# Substitutions in a nanobody designed against a Bauldia PepSY domain-containing protein

The target was a PepSY domain-containing protein from Bauldia.

Target sequence: MLLAAGPSGLATTAHAAGCLSASEARAAVQSGQAVPLSRMLKAIRQTAGGEVLPSPQLCDAGGRLVYYVSVLARNGKVTRLTVDAASGSILGY

Starting nanobody, numbered sequentially: QLQLVESGGGLVQAGGSMRLSCAASRNIEDIVMGWHRQAPGKQRELVAKIFLSLTNYADSVKGRFTISRDNTKNTVYLQMNSLKVEDTAVYYCAAGEYYSIWDYWGQGTQVTVSS

Predicted complex (target, then binder):
Amino acid sequence: MLLAAGPSGLATTAHAAGCLSASEARAAVQSGQAVPLSRMLKAIRQTAGGEVLPSPQLCDAGGRLVYYVSVLARNGKVTRLTVDAASGSILGY
Amino acid sequence: QLQLVESGGGLVQAGGSMRLSCAASRNIEDIVMGWHRQAPGKQRELVAKIFLSLTNYADSVKGRFTISRDNTKNTVYLQMNSLKVEDTAVYYCAAGEYYSIWDYWGQGTQVTVSS
């Protein structure tokens, strides 16, 4: 099934245009558009209190370039952090 | 430096379609490209931007406008469908080294939507 224009949820660009592939994320880091996530791992672990899970996503959220990072907290819960990719600031937890 | 040249503007009736083009003087693959517009008496506003596979649109144009690019031609397009009189503006192509900062601007192309 083509997911183009699947009308679930908001009728906006959230579907296919939301996140970069792994190779695109590397290009965004190489071009300076995104701070490498590796520089933020200590802060992410300290804020979320847990282990950073693999496969973070680099996405557009409301015109802002963000990382979505999944963290397995010490209480066993998986939480998602939102990190501004340009600054490295943790936006939401 | 980066030069941007817009083309494709003109007069179109409401409900019609138009495609704008923006030719860049060098490779645009890893920079953010966007379209802005300025209507008479209003401030310039972002219409759409594209960075790699990411796109973002102003709410007023979602579902009607599509930004795209052809990296082999160093060209960005804005396909405008279901045009309304309020879409009348000068449309500017822009580019930036950073995702939300616009460093380079074209000269603009007039789009006029008549009722």

All structures and binding effects described here were predicted by computation, not measured experimentally.

## 1. Phe51→Lys

In the starting nanobody, the first template, Phe51 of CDR2 rested against target Ala28 and Gln33. Predicted binding after Phe51→Lys was far worse than that of the template. No reliable bound structure emerged, possibly because a charged, flexible side chain replaced an aromatic packing surface.

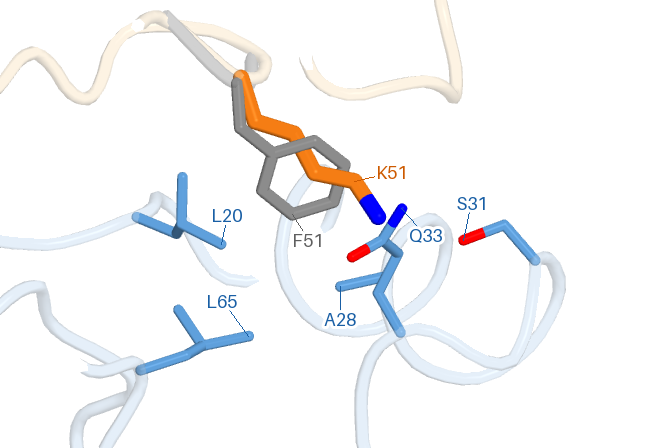
Phe51→Lys overlaid on the template pose near target Ala28 and Gln33, with the old side chain gray, the new one orange and target residues blue. Throughout, dashed lines are the polar contacts of just the one model drawn; the text follows the consensus of the predictions, so the two can differ.

## 2. Ser53→Gly and Tyr57→Asn

In CDR2, Ser53 hydrogen-bonded to target Glu24 through both backbone and side chain, whereas Tyr57 had no persistent contact. With Ser53→Gly and Tyr57→Asn, the complex was expected to be much less stable. Its geometry was uncertain, and the two effects could not be separated.

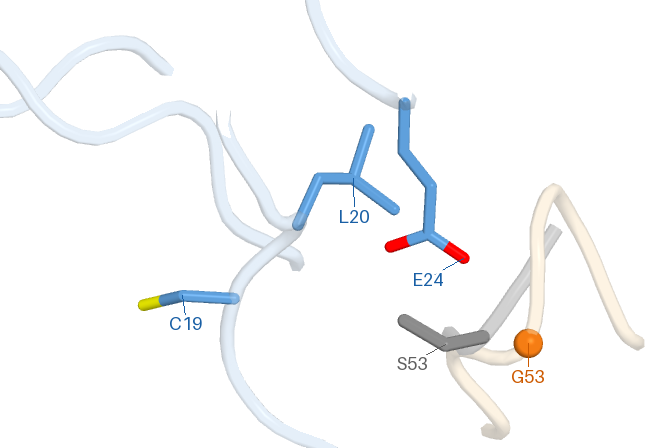
Ser53→Gly overlaid on the template pose near target Leu20 and Glu24.

## 3. Asp30→Gly and Ser53→Gly

Ser53→Gly, facing target Glu24, was paired with Asp30→Gly in CDR1, where the aspartate grazed target Ala27, Ser31 and Gln33. Modelled target engagement was comparable to the template's, and neither substitution was kept. Gly53 retained only the backbone bond. A new backbone bond from Gly30 to target Gln33, and packing of binder Leu52 against target Ala27 and Ala28, may have compensated.

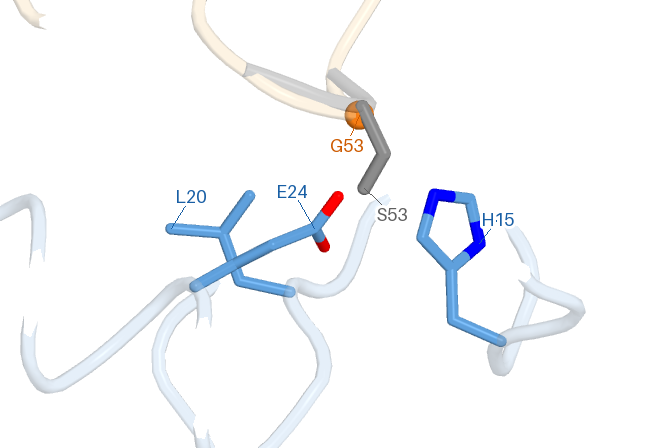
Ser53→Gly near target Leu20 and Glu24, with the template overlaid on the variant pose.

## 4. Asp30→Asn and Leu54→Phe

Asp30→Asn altered the same marginal contact, while Leu54→Phe replaced a CDR2 residue nestled against target Gly18, Cys19, Leu20, Cys59 and Asp60. Calculations indicated that the pair strongly disfavored complex formation. The binder could not be placed reliably; the ring may have been too bulky, although its effect was not isolated.

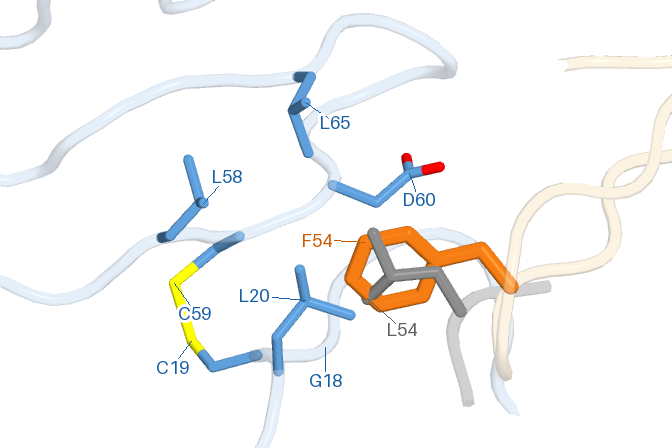
Leu54→Phe among target Cys19, Leu20, Cys59 and Asp60.

## 5. Leu54→Ile

Leu54→Ile changed only the branching of the side chain lying against target Cys19, Leu20 and their neighbors. The variant was predicted to bind worse. No dependable pose was found, suggesting that this patch required leucine's shape as well as its hydrophobicity.

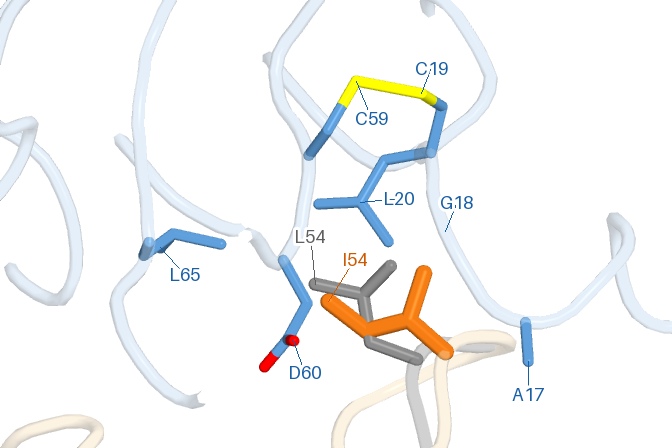
Leu54→Ile among target Gly18, Cys19, Leu20 and Asp60.

## 6. Glu97→Lys

Glu97→Lys reversed the charge of a CDR3 residue whose backbone hydrogen-bonded to target Gln33. Computed binding was far better than that of the template, and this variant became the new template. Lys97 made the same backbone bond, so the contacts did not explain the gain. Longer-range electrostatics may have contributed.

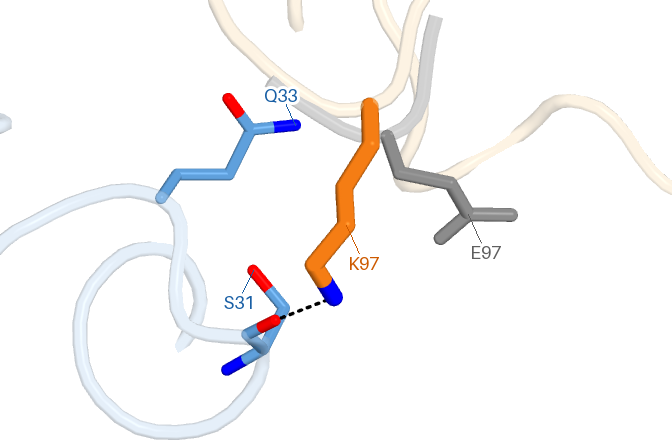
Glu97→Lys near target Ser31 and Gln33.

## 7. Leu52→Lys and Lys97→Leu

Binder Leu52 in CDR2 lay against target Leu20 and Glu24, and binder Lys97 bonded to target Gln33. With Leu52→Lys and Lys97→Leu, the complex was expected to be less stable. Both positions kept their partners. Adding charge beside target Leu20, or removing it from binder position 97, could have been responsible.

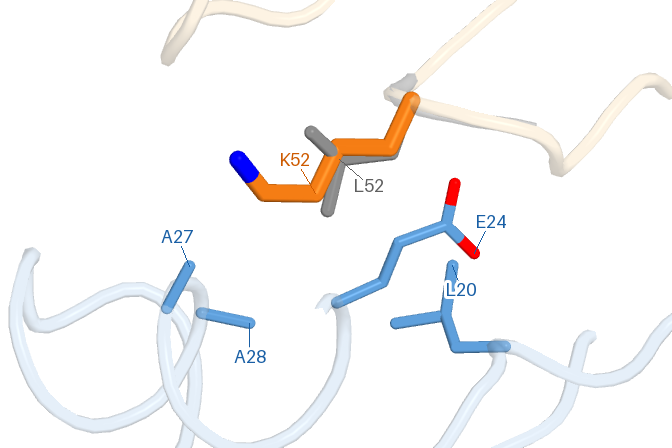
Leu52→Lys beside target Leu20, Glu24, Ala27 and Ala28.

## 8. Val32→Ser and Lys49→Asn

Val32 in CDR1 brushed target Gln33, while Lys49 in CDR2 packed against target Gly63 and hydrogen-bonded to its backbone. Val32→Ser with Lys49→Asn greatly reduced modelled target engagement. Ser32 remained marginal, Asn49 made no lasting contact, and binder Asn56 lost its packing against target Asp60. Asparagine was plausibly too short to stand in for lysine.

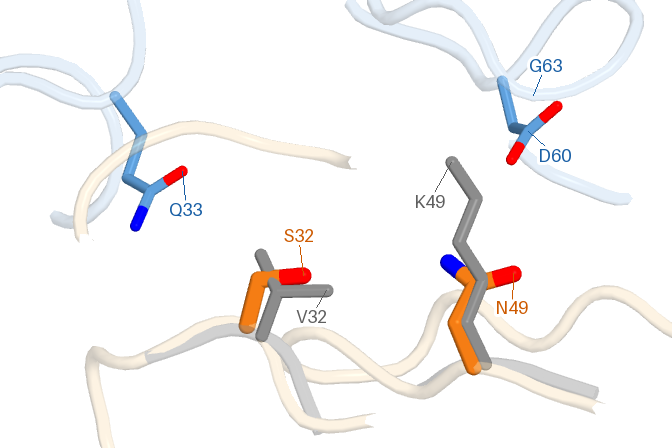
Lys49→Asn and Val32→Ser with target Gln33, Asp60 and Gly63.

## 9. Ser53→Tyr and Tyr99→Leu

Ser53→Tyr enlarged the partner of target Glu24. Tyr99→Leu removed a CDR3 side chain that hydrogen-bonded to target Asp60 and lay across Asp60, Gly63, Arg64 and Leu65. Calculations indicated that the combination strongly disfavored association. No trustworthy pose remained, perhaps reflecting crowding at position 53, loss of the Tyr99 ring and hydroxyl, or both.

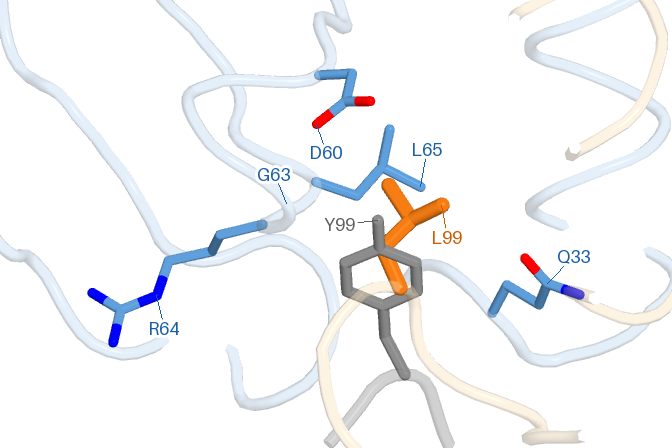
Tyr99→Leu near target Asp60, Gly63, Arg64 and Leu65.

## 10. Lys97→Asp

Lys97→Asp placed an acid where the binder backbone bonded to target Gln33. The variant was predicted to bind far worse. Its placement was uncertain, but together with the glutamate result it suggested that negative charge was unfavorable here.

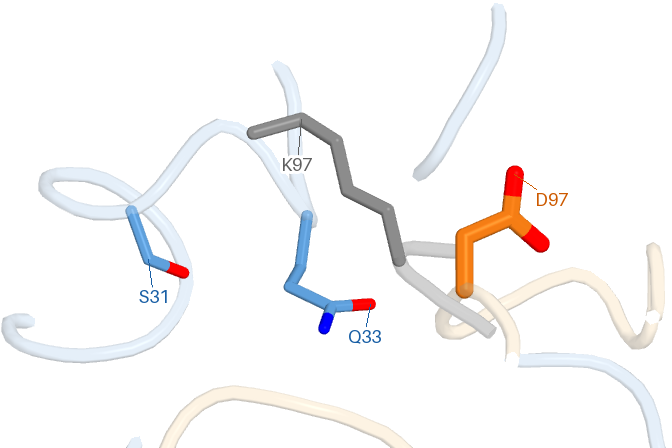
Lys97→Asp overlaid on the template pose near target Ser31 and Gln33.

## 11. Ser53→Gly

Ser53→Gly, now made alone, removed the hydroxyl that bonded to target Glu24. Predicted binding was worse than that of the template. Only the backbone bond survived, implying that the side-chain bond was useful and that its loss may have been offset in variant 3.

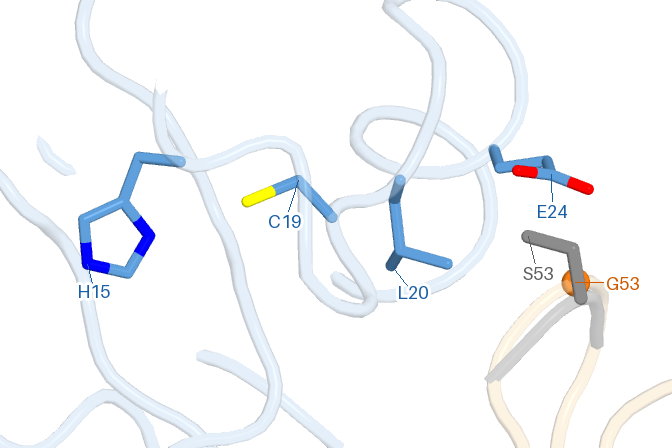
Ser53→Gly near target His15, Cys19, Leu20 and Glu24.

## 12. Leu52→Gly and Leu54→Trp

Both binder leucines contacted target Leu20, with Leu52 also reaching target Glu24 and Leu54 reaching target Gly18, Cys19 and Asp60. Given Leu52→Gly and Leu54→Trp, a much less stable complex was expected. No bound arrangement was well supported, conceivably because one substitution removed packing while the other overfilled its site.

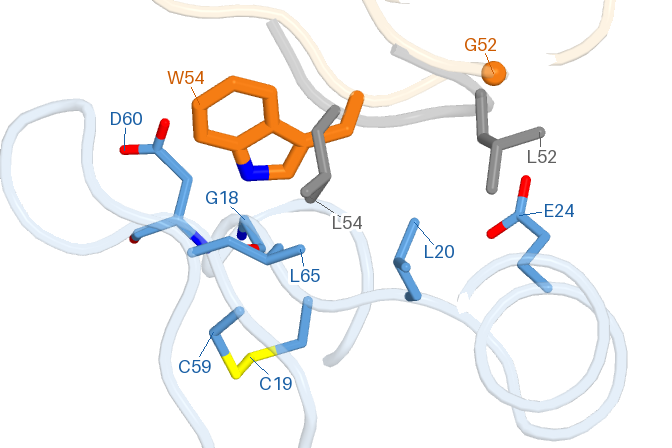
Leu52→Gly and Leu54→Trp overlaid on the template pose near target Cys19, Leu20 and Glu24.

## 13. Ser53→Gly and Lys97→Glu

Ser53→Gly and Lys97→Glu changed the residues bonded to target Glu24 and Gln33, respectively. Computed target engagement fell sharply. The pose was unresolved, and the decline was consistent with each replacement having been unfavorable separately.

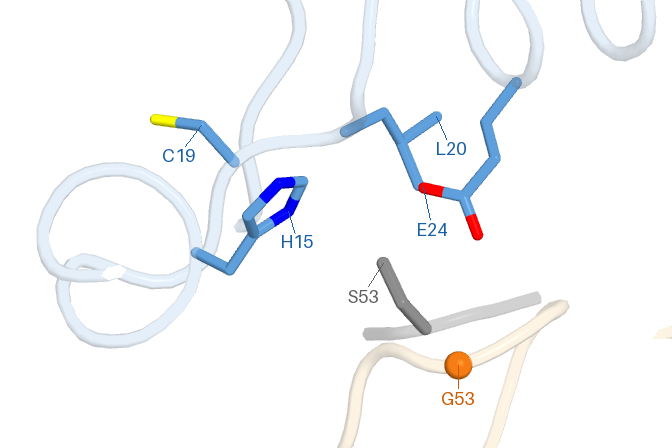
Ser53→Gly overlaid on the template pose near target His15, Leu20 and Glu24.

## 14. Tyr98→Thr and Ser100→Gln

In CDR3, Tyr98 skimmed target Gly32 and Gln33, and Ser100 hydrogen-bonded to the backbone of target Gly63. Calculations indicated that Tyr98→Thr with Ser100→Gln was roughly neutral, and the template was retained. Gln100 exchanged that bond for packing against target Arg64. Binder Asp30 gained packing against target Ser31, and binder Gly96 a backbone bond to target Gln33, so gains and losses may have balanced.

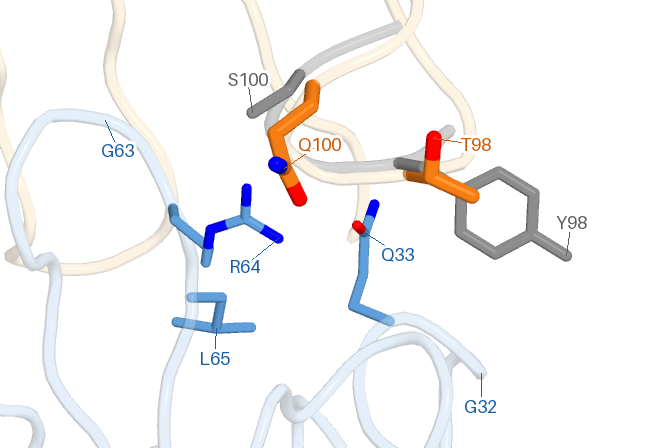
Tyr98→Thr and Ser100→Gln with target Gln33, Gly63 and Arg64.

## 15. Tyr98→Gly and Ser100→Asn

Tyr98→Gly removed the ring beside target Gly32 and Gln33, and Ser100→Asn replaced a partner of target Gly63. The variant was predicted to bind better and became the template. The added contacts of binder Asp30 and Gly96 reappeared, while Asn100 preserved the bond to target Gly63. That combination may have explained the advantage over variant 14.

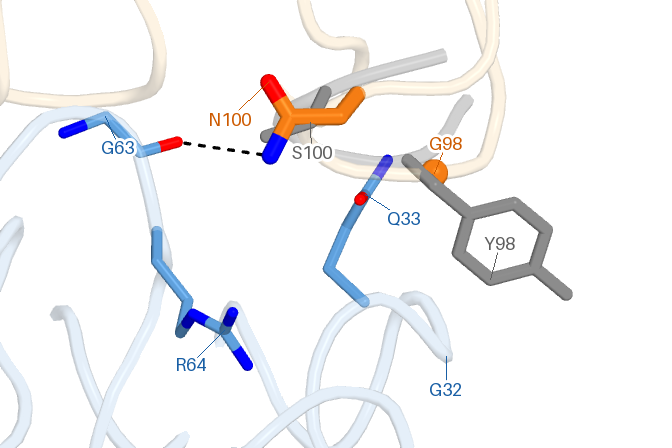
Tyr98→Gly and Ser100→Asn with target Gly32, Gln33 and Gly63.

## 16. Asn56→Gln and Gly96→Asn

Asn56 in CDR2 packed against and hydrogen-bonded to target Asp60, while the backbone of Gly96 in CDR3 bonded to target Gln33. Modelled binding after Asn56→Gln and Gly96→Asn was far worse than the template's. Both hydrogen bonds gave way to glancing contacts, suggesting that one or both sites could not accommodate a larger residue.

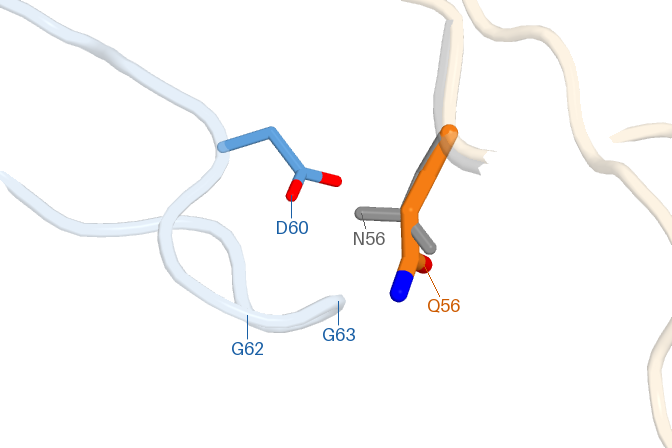
Asn56→Gln near target Asp60, Gly62 and Gly63, with the template overlaid on the variant pose.

## 17. Val32→Trp and Asn100→Pro

Binder Val32 lightly contacted target Gln33, and binder Asn100 bonded to target Gly63. With Val32→Trp and Asn100→Pro, the complex was expected to be far less stable. Trp32 stayed marginal, and Pro100, which cannot donate a hydrogen bond, disengaged. Binder Lys97 gained a bond to target Gly32, but it and binder Tyr99 lost backbone bonds to target Gln33, suggesting a displaced CDR3. Binder Asn56 also stopped packing against target Asp60.

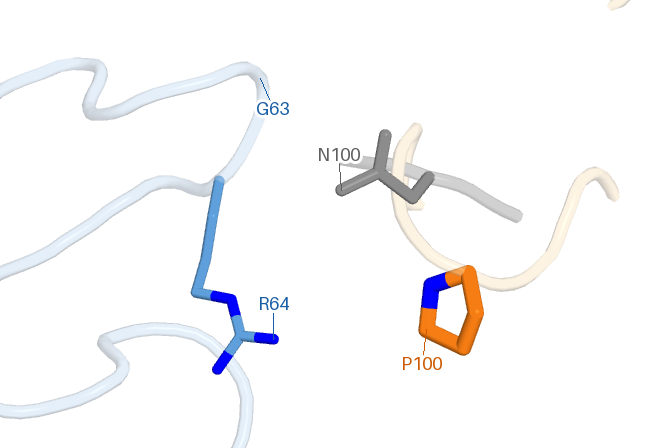
Asn100→Pro beside target Gly63 and Arg64.

## 18. Ser53→Met and Gly96→His

Ser53→Met and Gly96→His enlarged two small residues that bonded to target Glu24 and Gln33, respectively. Calculations indicated that the pair strongly disfavored complex formation. Without a reliable pose, crowding and loss of the serine hydroxyl remained only possible explanations.

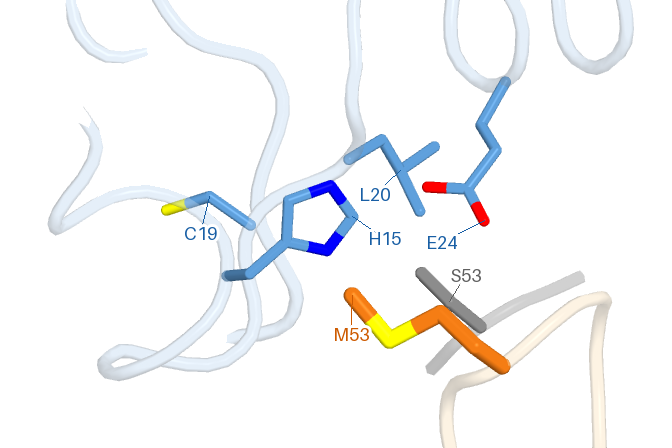
Ser53→Met near target Cys19, Leu20 and Glu24.

## 19. Ile31→Leu and Val32→Thr

Ile31→Leu and Val32→Thr altered adjacent CDR1 residues that only grazed target Gln33. The variant was predicted to bind better, and both substitutions were kept. Leu31 remained peripheral, whereas Thr32 and the backbone of binder Asp30 hydrogen-bonded to Gln33, and binder Leu52 gained packing against target Ala27 and Ala28. Binder Asp30 lost its packing against target Ser31, and binder Lys97 its bond to Gln33. Threonine plausibly helped by supplying a hydroxyl within valine's shape, although its effect was not isolated.

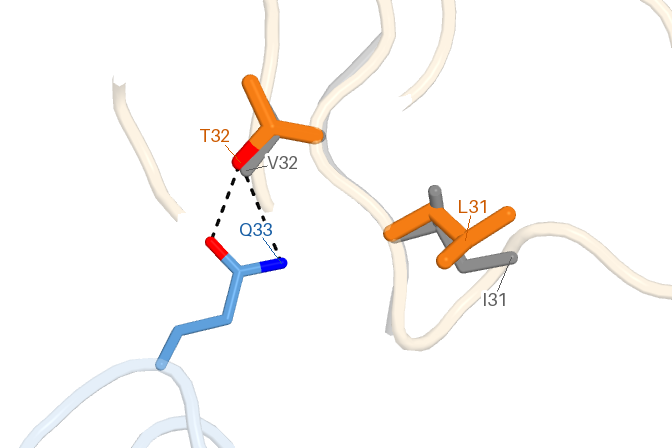
Ile31→Leu and Val32→Thr beside target Gln33.

## Final design and target preferences

Variant 19 was the best overall, with predicted binding far better than that of the starting nanobody. It carried Ile31→Leu, Val32→Thr, Glu97→Lys, Tyr98→Gly and Ser100→Asn.

Final sequence: QLQLVESGGGLVQAGGSMRLSCAASRNIEDLTMGWHRQAPGKQRELVAKIFLSLTNYADSVKGRFTISRDNTKNTVYLQMNSLKVEDTAVYYCAAGKGYNIWDYWGQGTQVTVSS

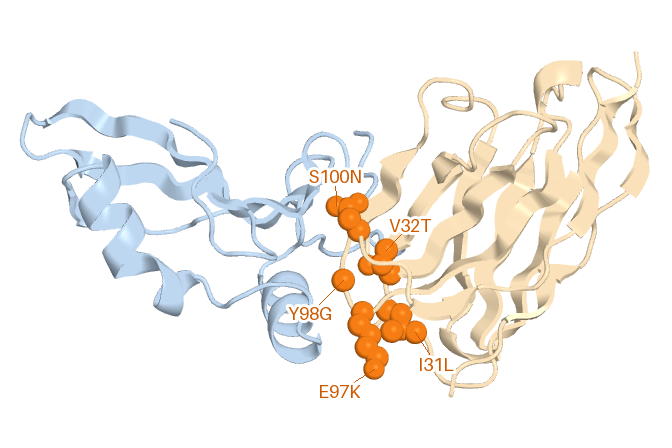
The final complex, with the target pale blue, the binder pale orange and side chains that differ from the start as orange spheres.

The predictions favored a hydrophobic CDR2 surface, with aromatic Phe51 against target Ala28 and Gln33, and leucines at 52 and 54 around target Leu20. Well-fitted hydrogen-bond donors surrounded it: binder Ser53 for target Glu24, binder Asn56 and Tyr99 for target Asp60, binder Lys49 and Asn100 for the backbone of target Gly63, and binder Thr32 for target Gln33. Lysine was preferred at binder position 97, and position 98 needed no ring.

The predictions most directly disfavored acids at binder position 97, lysine at 51, glycine at 53 and isoleucine at 54. Paired substitutions also argued, less conclusively, against extra bulk at 32, 53, 54, 56 and 96, proline at 100, and replacement of Lys49, Leu52 or Tyr99.